# Exploring a minibinder one variant at a time

The target is a Bacteroidota protein annotated as the ferredoxin subunit of a nitrite reductase or ring-hydroxylating dioxygenase.

Target sequence: MKQILASFCLLLLLSCSGDDSTNNCNYLLNVGVNTTINLNLPQFSQLMFTSNSVYIPNQGNAGIIVINAGTGLYAWDAADPNHQLTNCSLLTIEGANGKCGCSDENEYSLFTGLSVNNPLPCALKAYRVTPLSNNQYSITN

Starting binder: SDEEFKKIKKEMEELFKAMYEHRKEYLNTPEEKQQFYEHQLEIMLLKYGGENAEKVKKTVEELYEEIVLQ

Backbone model:
Amino acid sequence: MKQILASFCLLLLLSCSGDDSTNNCNYLLNVGVNTTINLNLPQFSQLMFTSNSVYIPNQGNAGIIVINAGTGLYAWDAADPNHQLTNCSLLTIEGANGKCGCSDENEYSLFTGLSVNNPLPCALKAYRVTPLSNNQYSITN
Amino acid sequence: SDEEFKKIKKEMEELFKAMYEHRKEYLNTPEEKQQFYEHQLEIMLLKYGGENAEKVKKTVEELYEEIVLQ
């Protein structure tokens, strides 16, 4: 009882410090996202396999990239989080990475959301993925 | 001001064209094109709206008709 209560209080302290990187990274717009994908459909069926990704247009800042990371589906905004949204700052899928079209060539792992070549202050903007029934998932913020 | 909006309009045109080129292969049906329009309108109003909201809306409609619907 005492150790469980103490451990629970410590976990709460860690949760309080969990103000996410989106507050410290203000380059991207807060665009509403509320969509559902179905992996039984041809356009999404690649997501049944680890390391595969798909692009969803017309969501978030520049669309959404979804990857099967093996541990689950991760959903990232397709805009470079280290730039304000501009004509070059749109990410393209290159293997398991997303690459910025700007001259700095920022590149991010779709498995982690973190930059792969140089340390950068902002990780990819994430969206919540919630499993539903029958290979369906909601993607929301 | 009118001069400030001219700069905004140029930025909107450049961004709209880049957004279209980035995903145009996914915009094959009237419904998909309409979703692109609505998404662009949301983006441009968030980024440039405020007192310019009506001018922004008009600009997005013109760009959509000129670039997407042709």
């Amino acid at each position: 009882m005492k150790q469980i209560l103490a451990s629970f209080c410590l976990l709460l302290l860690l949760s309080c410090s969990g103000d996410d990187s989106t507050n410290n990274c203000n380059y991207l717009l807060n665009v509403g996202v509320n969509t559902t994908i179905n992996l039984n459909l041809p356009q999404f069926s690649q997501l049944m396999f680890t390391s595969n990704s798909v692009y969803i247009p017309n969501q978030g800042n520049a669309g959404i990239i979804v990857i099967n990371a093996g541990t689950g589906l991760y959903a990232w905004d397709a805009a470079d989080p280290n730039h304000q949204l501009t004509n070059c700052s749109l990410l393209t899928i290159e293997g398991a990475n997303g690459k910025c079209g700007c001259s700095d060539e920022n590149e991010y792992s779709l498995f982690t959301g973190l930059s792969v070549n140089n340390p950068l202050p902002c990780a990819l903007k994430a969206y919540r993925v919630t499993p539903l029934s029958n290979n369906q998932y909601s993607i929301t913020n | 001001s009118d001069e400030e909006f001219k700069k905004i309009k140029k930025e909107m045109e450049e961004l709209f064209k880049a957004m279209y080129e980035h995903r145009k292969e996914y915009l094959n049906t009237p419904e998909e094109k309409q979703q692109f329009y609505e998404h662009q309108l949301e983006i441009m109003l968030l980024k440039y709206g405020g007192e310019n909201a009506e001018k922004v809306k008009k600009t997005v409609e013109e760009l959509y008709e000129e670039i997407v619907l042709q």

Every structure and binding effect here is a computational prediction, with no experimental measurement behind it.

1. Problem: Are H39Q, Q40M and E42I together expected to enhance or reduce affinity? Solution: They are expected to reduce it sharply, and the variant has no reliable docked position. On the binder's second helix, H39 originally lies against target N58 and Q59 and hydrogen-bonds to the G60 backbone. E42 rests on target V31, while Q40 has no consistent partner. This variant alone cannot separate the three effects.

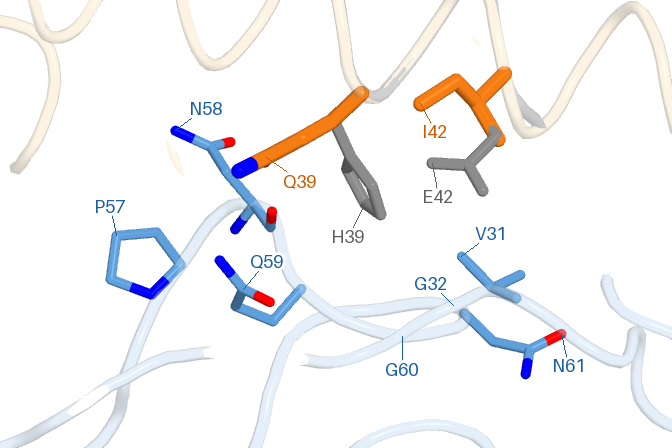
H39Q and E42I overlaid on the earlier pose near target V31 and N58 to G60, with old side chains gray, new ones orange and target residues blue. The close-ups each come from a single predicted structure, whose polar contacts are dashed; a bond that most other predictions lack is treated as absent in the text.

2. Problem: How would you categorise Y26S, H39Y and I43L together: enhancing, reducing or neutral? Solution: Strongly affinity-reducing, by prediction. No convincing complex forms. In the starting design, Y26 on the first helix covers target Y55 and P57, and I43 on the second meets target L29 and N61. Both change along with H39, so the cause is unclear.

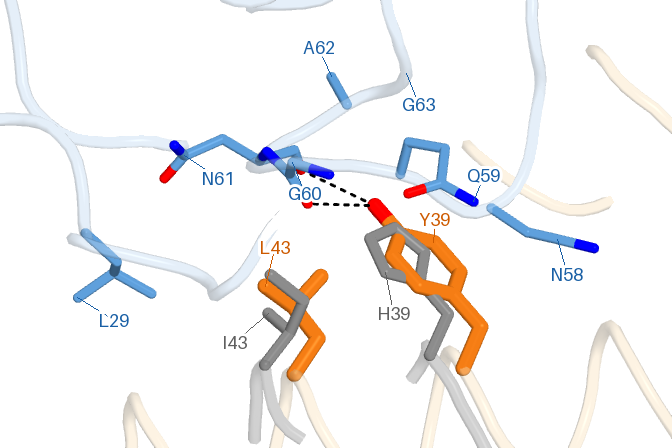
H39Y and I43L beside target L29 and N58 to G63.

3. Problem: What does H39Q alone do to predicted affinity? Solution: It lowers it greatly, again leaving the binding arrangement uncertain. Glutamine can form hydrogen bonds, but it lacks the flat, rigid ring that histidine sets against the target's N58 to G60 loop. That shape probably matters, and this substitution could by itself account for the first variant's result.

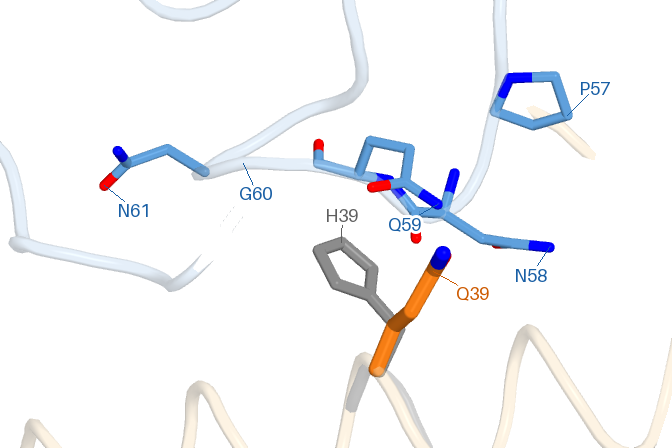
H39Q overlaid on the earlier pose beside target P57 to N61.

4. Problem: Does Y26T hurt or help modelled binding? Solution: It helps, and the variant becomes the current lead. Threonine gives up tyrosine's contacts with target Y55 and P57, while binder R23 gains a hydrogen bond to target N58. Three other interactions disappear: binder L15 with target T86, binder M19 with target L90, and binder H22's hydrogen bond to the target L91 backbone. Removing the ring may let R23 settle differently, but the contacts do not fully explain the gain.

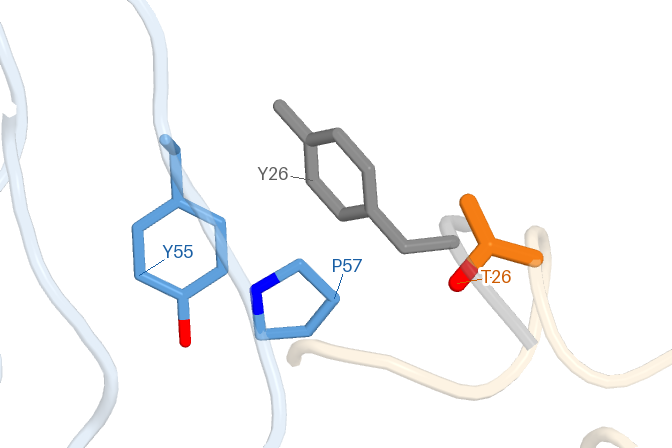
Y26T next to target Y55 and P57.

5. Problem: F36Y, L46R and K47E: good idea or bad idea for binding? Solution: Predicted binding drops steeply, with no dependable placement on the target. In the current lead's second helix, F36 only grazes target N58, L46 sits on target L29 and V31, and K47 lies along L29 while hydrogen-bonding to the target L85 backbone. Putting a charge against hydrophobic residues could be costly, as could losing lysine's hydrogen-bond donor, though neither is tested alone.

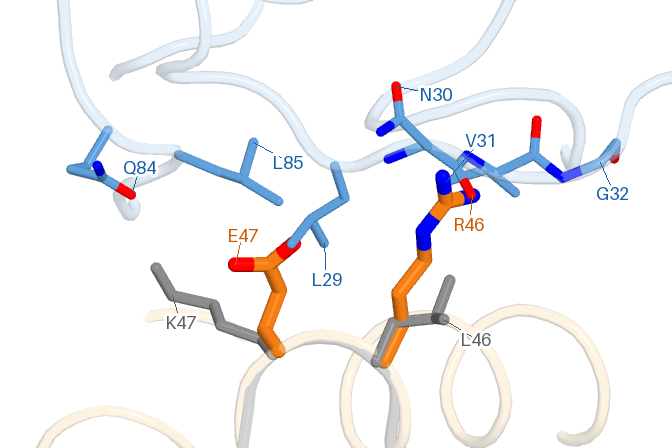
L46R and K47E overlaid on the earlier pose near target L29, V31 and L85.

6. Problem: With H22R, R23S and E42K, is the binder predicted to become less sticky? Solution: No, it becomes much stickier in the model, and all three substitutions pass into the current lead. R22 keeps histidine's contact with target Y55, drops the one with L90 and hydrogen-bonds to the L91 backbone. S23 loses arginine's bond to target N58 and only brushes Y55 and P57. K42, like the glutamate before it, hardly reaches target V31 and G32. Binder L15, M19 and F36 also gain contacts with target T86, L85 and N58, respectively. Arginine's reach to a backbone carbonyl is a plausible benefit at 22, but the credit belongs to the set.

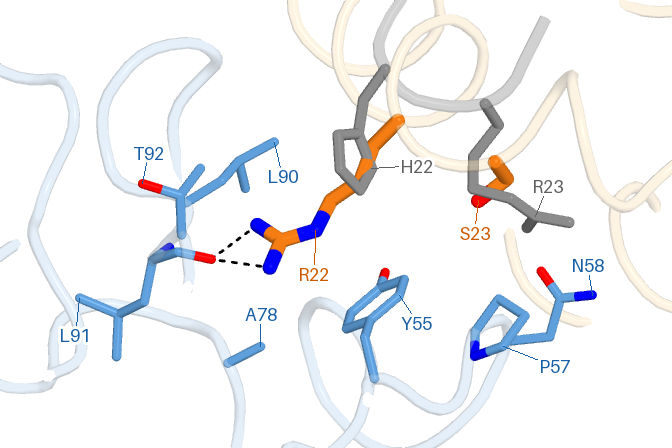
H22R and R23S among target Y55, P57, N58, L90 and L91.

7. Problem: Is A18R expected to be affinity-enhancing or affinity-reducing? Solution: It is expected to be reducing. Alanine on the first helix sits against target N87. Arginine keeps that contact and reaches target L90, and binder T26 now touches target P57. The added contacts do not explain the decline, although a large side chain may be awkward so close to the target's loop.

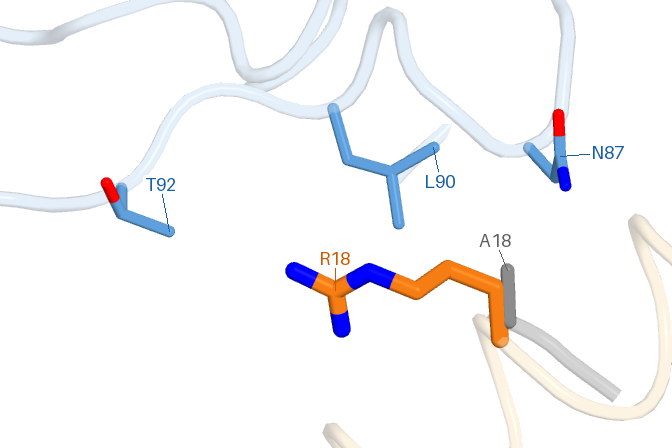
A18R near target N87, L90 and T92.

8. Problem: Which category fits S23R: enhancing, reducing or neutral? Solution: Affinity-enhancing, in the prediction, so this variant is now the current lead. Where serine hardly reaches the target, the restored arginine lies against P57 and hydrogen-bonds to N58. Binder R22 also picks up target L90, while binder F36 eases away from target N58. A long hydrogen-bond donor appears to suit position 23, which suggests the sixth variant improved despite its serine.

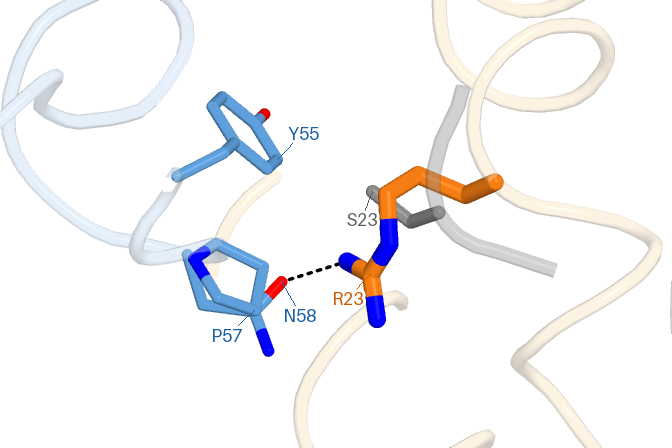
S23R beside target Y55, P57 and N58.

9. Problem: What do M19Y, R23H and L46Y do to computed affinity? Solution: They lower it substantially, and the binder finds no well-defined position. In the current lead, M19 on the first helix nestles among target A62, L85 and L90, while L46 covers target L29 and V31. Rigid aromatic rings may fit these spots poorly, and histidine may be too short to replace R23 at target N58. Any of the three could contribute.

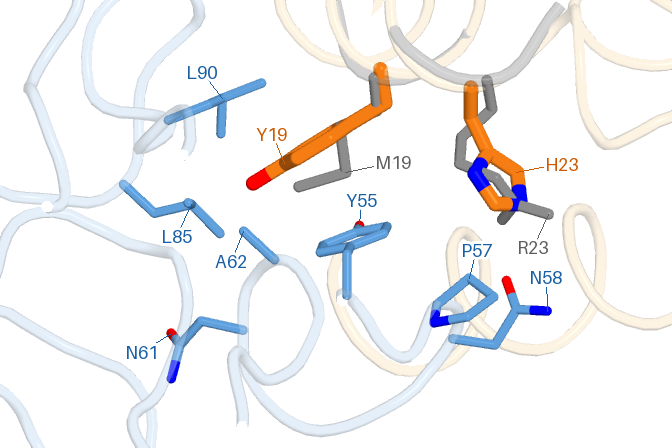
M19Y and R23H overlaid on the earlier pose near target P57, N58, A62, L85 and L90.

10. Problem: Is Q35E predicted to hurt or help binding? Solution: Neither, and the current lead stays. Both glutamine and glutamate at this second-helix position only skim target N58. So marginal a contact probably gives the new negative charge little to affect.

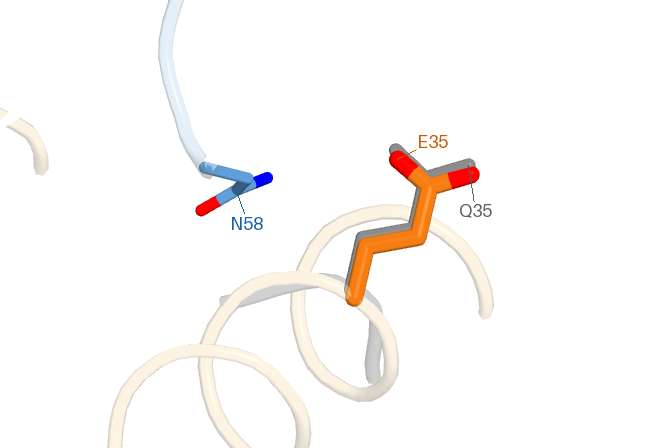
Q35E near target N58.

11. Problem: Are M19L, R23Y and I43E a good or bad idea for binding? Solution: Binding is predicted to fall a long way, and no credible docking emerges. In the current lead, I43 touches target L29, V31 and N61, a largely hydrophobic setting where glutamate could be hard to bury. The variant also replaces M19's flexible chain with a branched one and removes the arginine that bonds to target N58. Their separate costs are unknown.

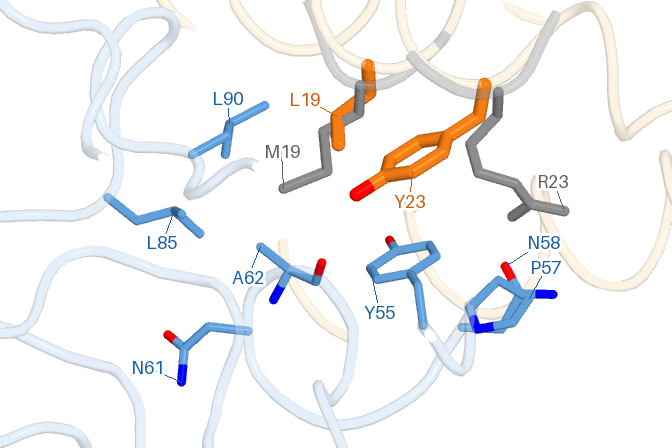
R23Y and M19L overlaid on the earlier pose near target P57, N58, A62, L85 and L90.

12. Problem: Do L15I, A18E and R23H make the modelled binder less sticky? Solution: Yes, far less, with no trustworthy structure for the complex. All three lie on the first helix, where L15 normally meets target L85 and T86, A18 meets N87, and R23 meets P57 and N58. Glutamate enlarges position 18, as arginine did, and R23H recurs from the ninth variant, but neither can be singled out.

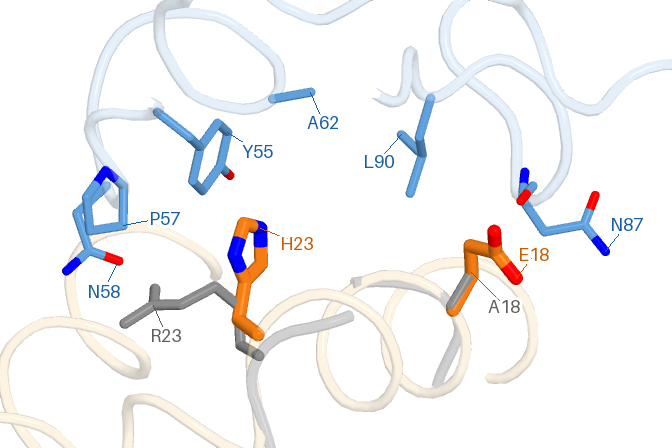
R23H and A18E overlaid on the earlier pose near target P57, N58, N87 and L90.

13. Problem: Should we expect A18I to enhance or reduce affinity? Solution: Expect a large reduction. Isoleucine keeps alanine's contact with target N87 and adds T86, and binder K42 gains a hydrogen bond to the target G32 backbone. However, binder E14, L15 and M19 lose their respective contacts with target N87, T86 and L85. Extra bulk at 18 seems to disturb how the helix sits against this loop.

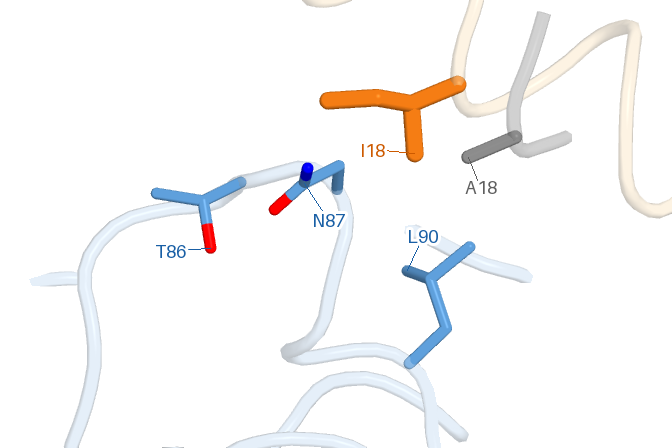
A18I beside target T86, N87 and L90.

14. Problem: Does H39T count as enhancing, reducing or neutral? Solution: It is predicted to be strongly affinity-reducing, with the binder's placement unresolved. Threonine is polar, but it is short and branched. It probably cannot reproduce histidine's combination of contact with target N58 and Q59 and a hydrogen bond to the G60 backbone.

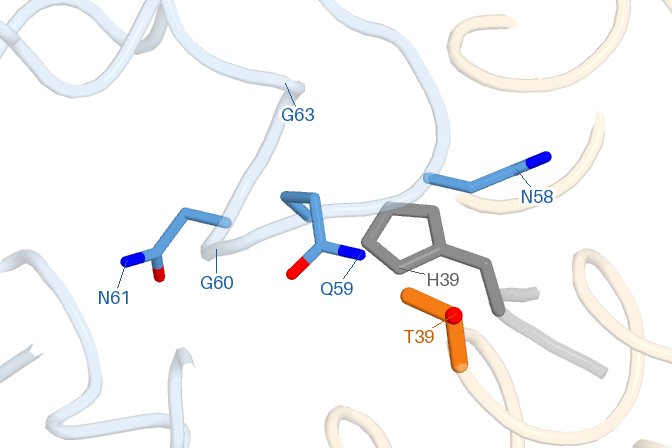
H39T beside target N58 to N61 and G63.

15. Problem: What does E14A do to predicted affinity? Solution: It leaves it about unchanged, and the current lead keeps E14. Alanine touches target N87 just as glutamate does, suggesting that the acidic group contributes little at this first-helix position.

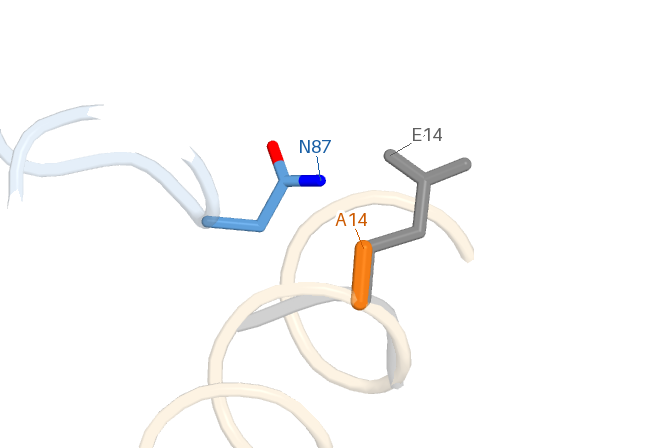
E14A next to target N87.

16. Problem: Do L15Y, F36T and K47L hurt or help binding in the model? Solution: They hurt considerably. Y15 retains leucine's contacts with target L85 and T86, and T36 turns a faint contact with target N58 into a hydrogen bond. L47 stays on target L29 but cannot make lysine's bond to the L85 backbone. Meanwhile, binder M19 loses target A62, L85 and L90 altogether. The larger ring at 15 may push that part of the helix away, though no variant isolates it.

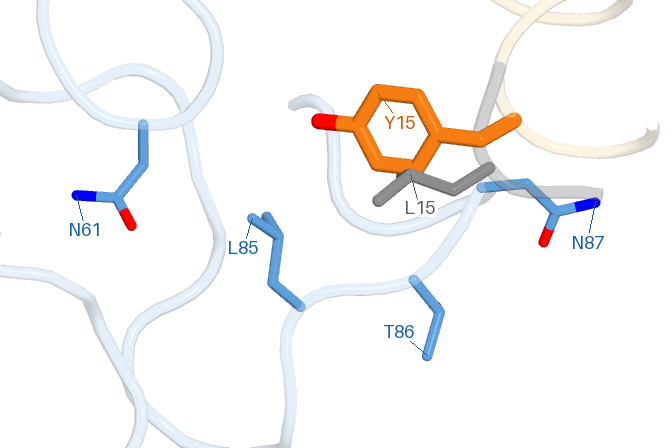
L15Y among target N61, L85, T86 and N87.

17. Problem: H39S: good idea or bad idea for binding? Solution: The prediction is a steep drop. Serine still touches target N58, but histidine's contact with Q59 and hydrogen bond to the G60 backbone are gone. A new contact between binder K47 and target L85 does not compensate. Together with glutamine and threonine, this suggests that polarity cannot stand in for histidine's shape and reach.

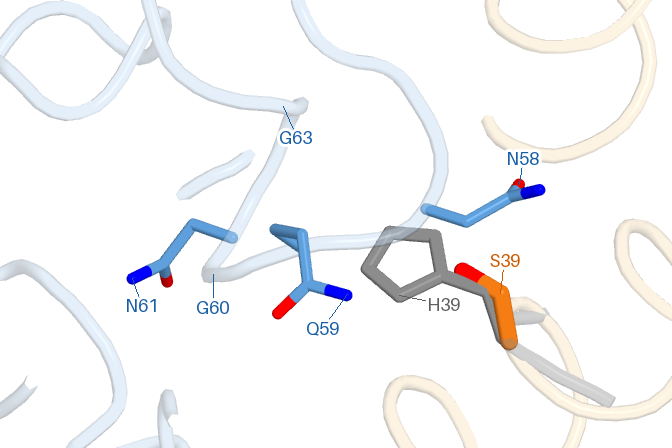
H39S beside target N58 to N61 and G63.

18. Problem: With I43T, is the binder expected to be less sticky? Solution: Yes, it is predicted to be less sticky. Isoleucine fits against target L29, V31 and N61, whereas threonine only grazes these and G60. Binder K47 gains a hydrogen bond to target Q84, but binder M19 loses target L85. The smaller, more polar side chain probably leaves this hydrophobic patch underfilled.

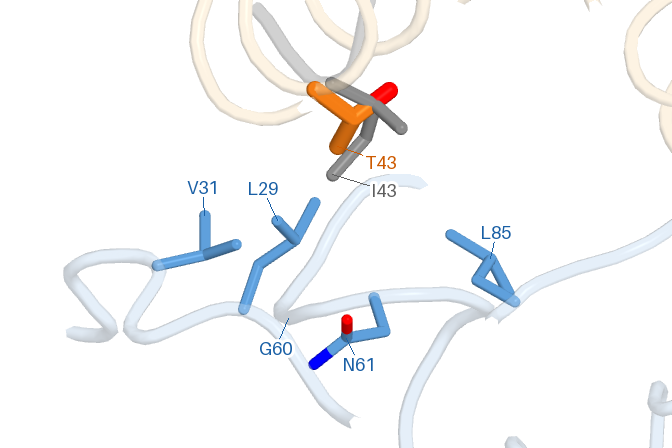
I43T among target L29, V31, G60, N61 and L85.

The best design overall is the eighth variant, which carries H22R, Y26T and E42K, with R23 restored. Its predicted binding is far better than the starting design's, and its interface is modelled with confidence.

Final binder: SDEEFKKIKKEMEELFKAMYERRKETLNTPEEKQQFYEHQLKIMLLKYGGENAEKVKKTVEELYEEIVLQ

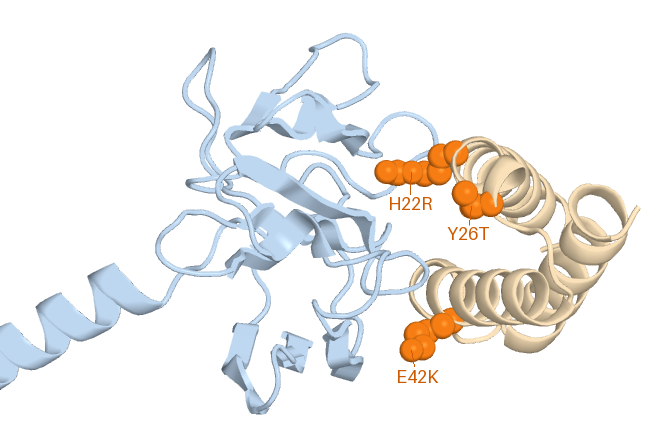
The final complex, with the target pale blue, the binder pale orange and side chains that differ from the start as orange spheres.

So what does this target want? On the binder's first helix, the predictions favor hydrophobic L15 and M19 against the target surface formed by A62, L85, T86 and L90, and a small alanine at 18 facing target N87. They favor arginine at 23, reaching target P57 and N58, and threonine over tyrosine at 26. R22 links target Y55, L90 and the L91 backbone, although its benefit is seen only alongside other substitutions.

On the second helix, the clearest preference is histidine at 39, against target N58 and Q59 and bonded to the G60 backbone. Hydrophobic I43 and L46 cover target L29 and V31, and K47 donates a hydrogen bond to the target L85 backbone. The evidence for keeping binder L15, M19, L46 and K47 comes from their contacts and from combined substitutions, so it is less direct.

Binder positions 14 and 35 tolerate the changes tried. The predictions argue against replacing H39, enlarging A18, shortening R23 to serine or making position 43 smaller and polar. They also caution against treating an added contact as progress, since several variants gain one and still have weaker predicted binding.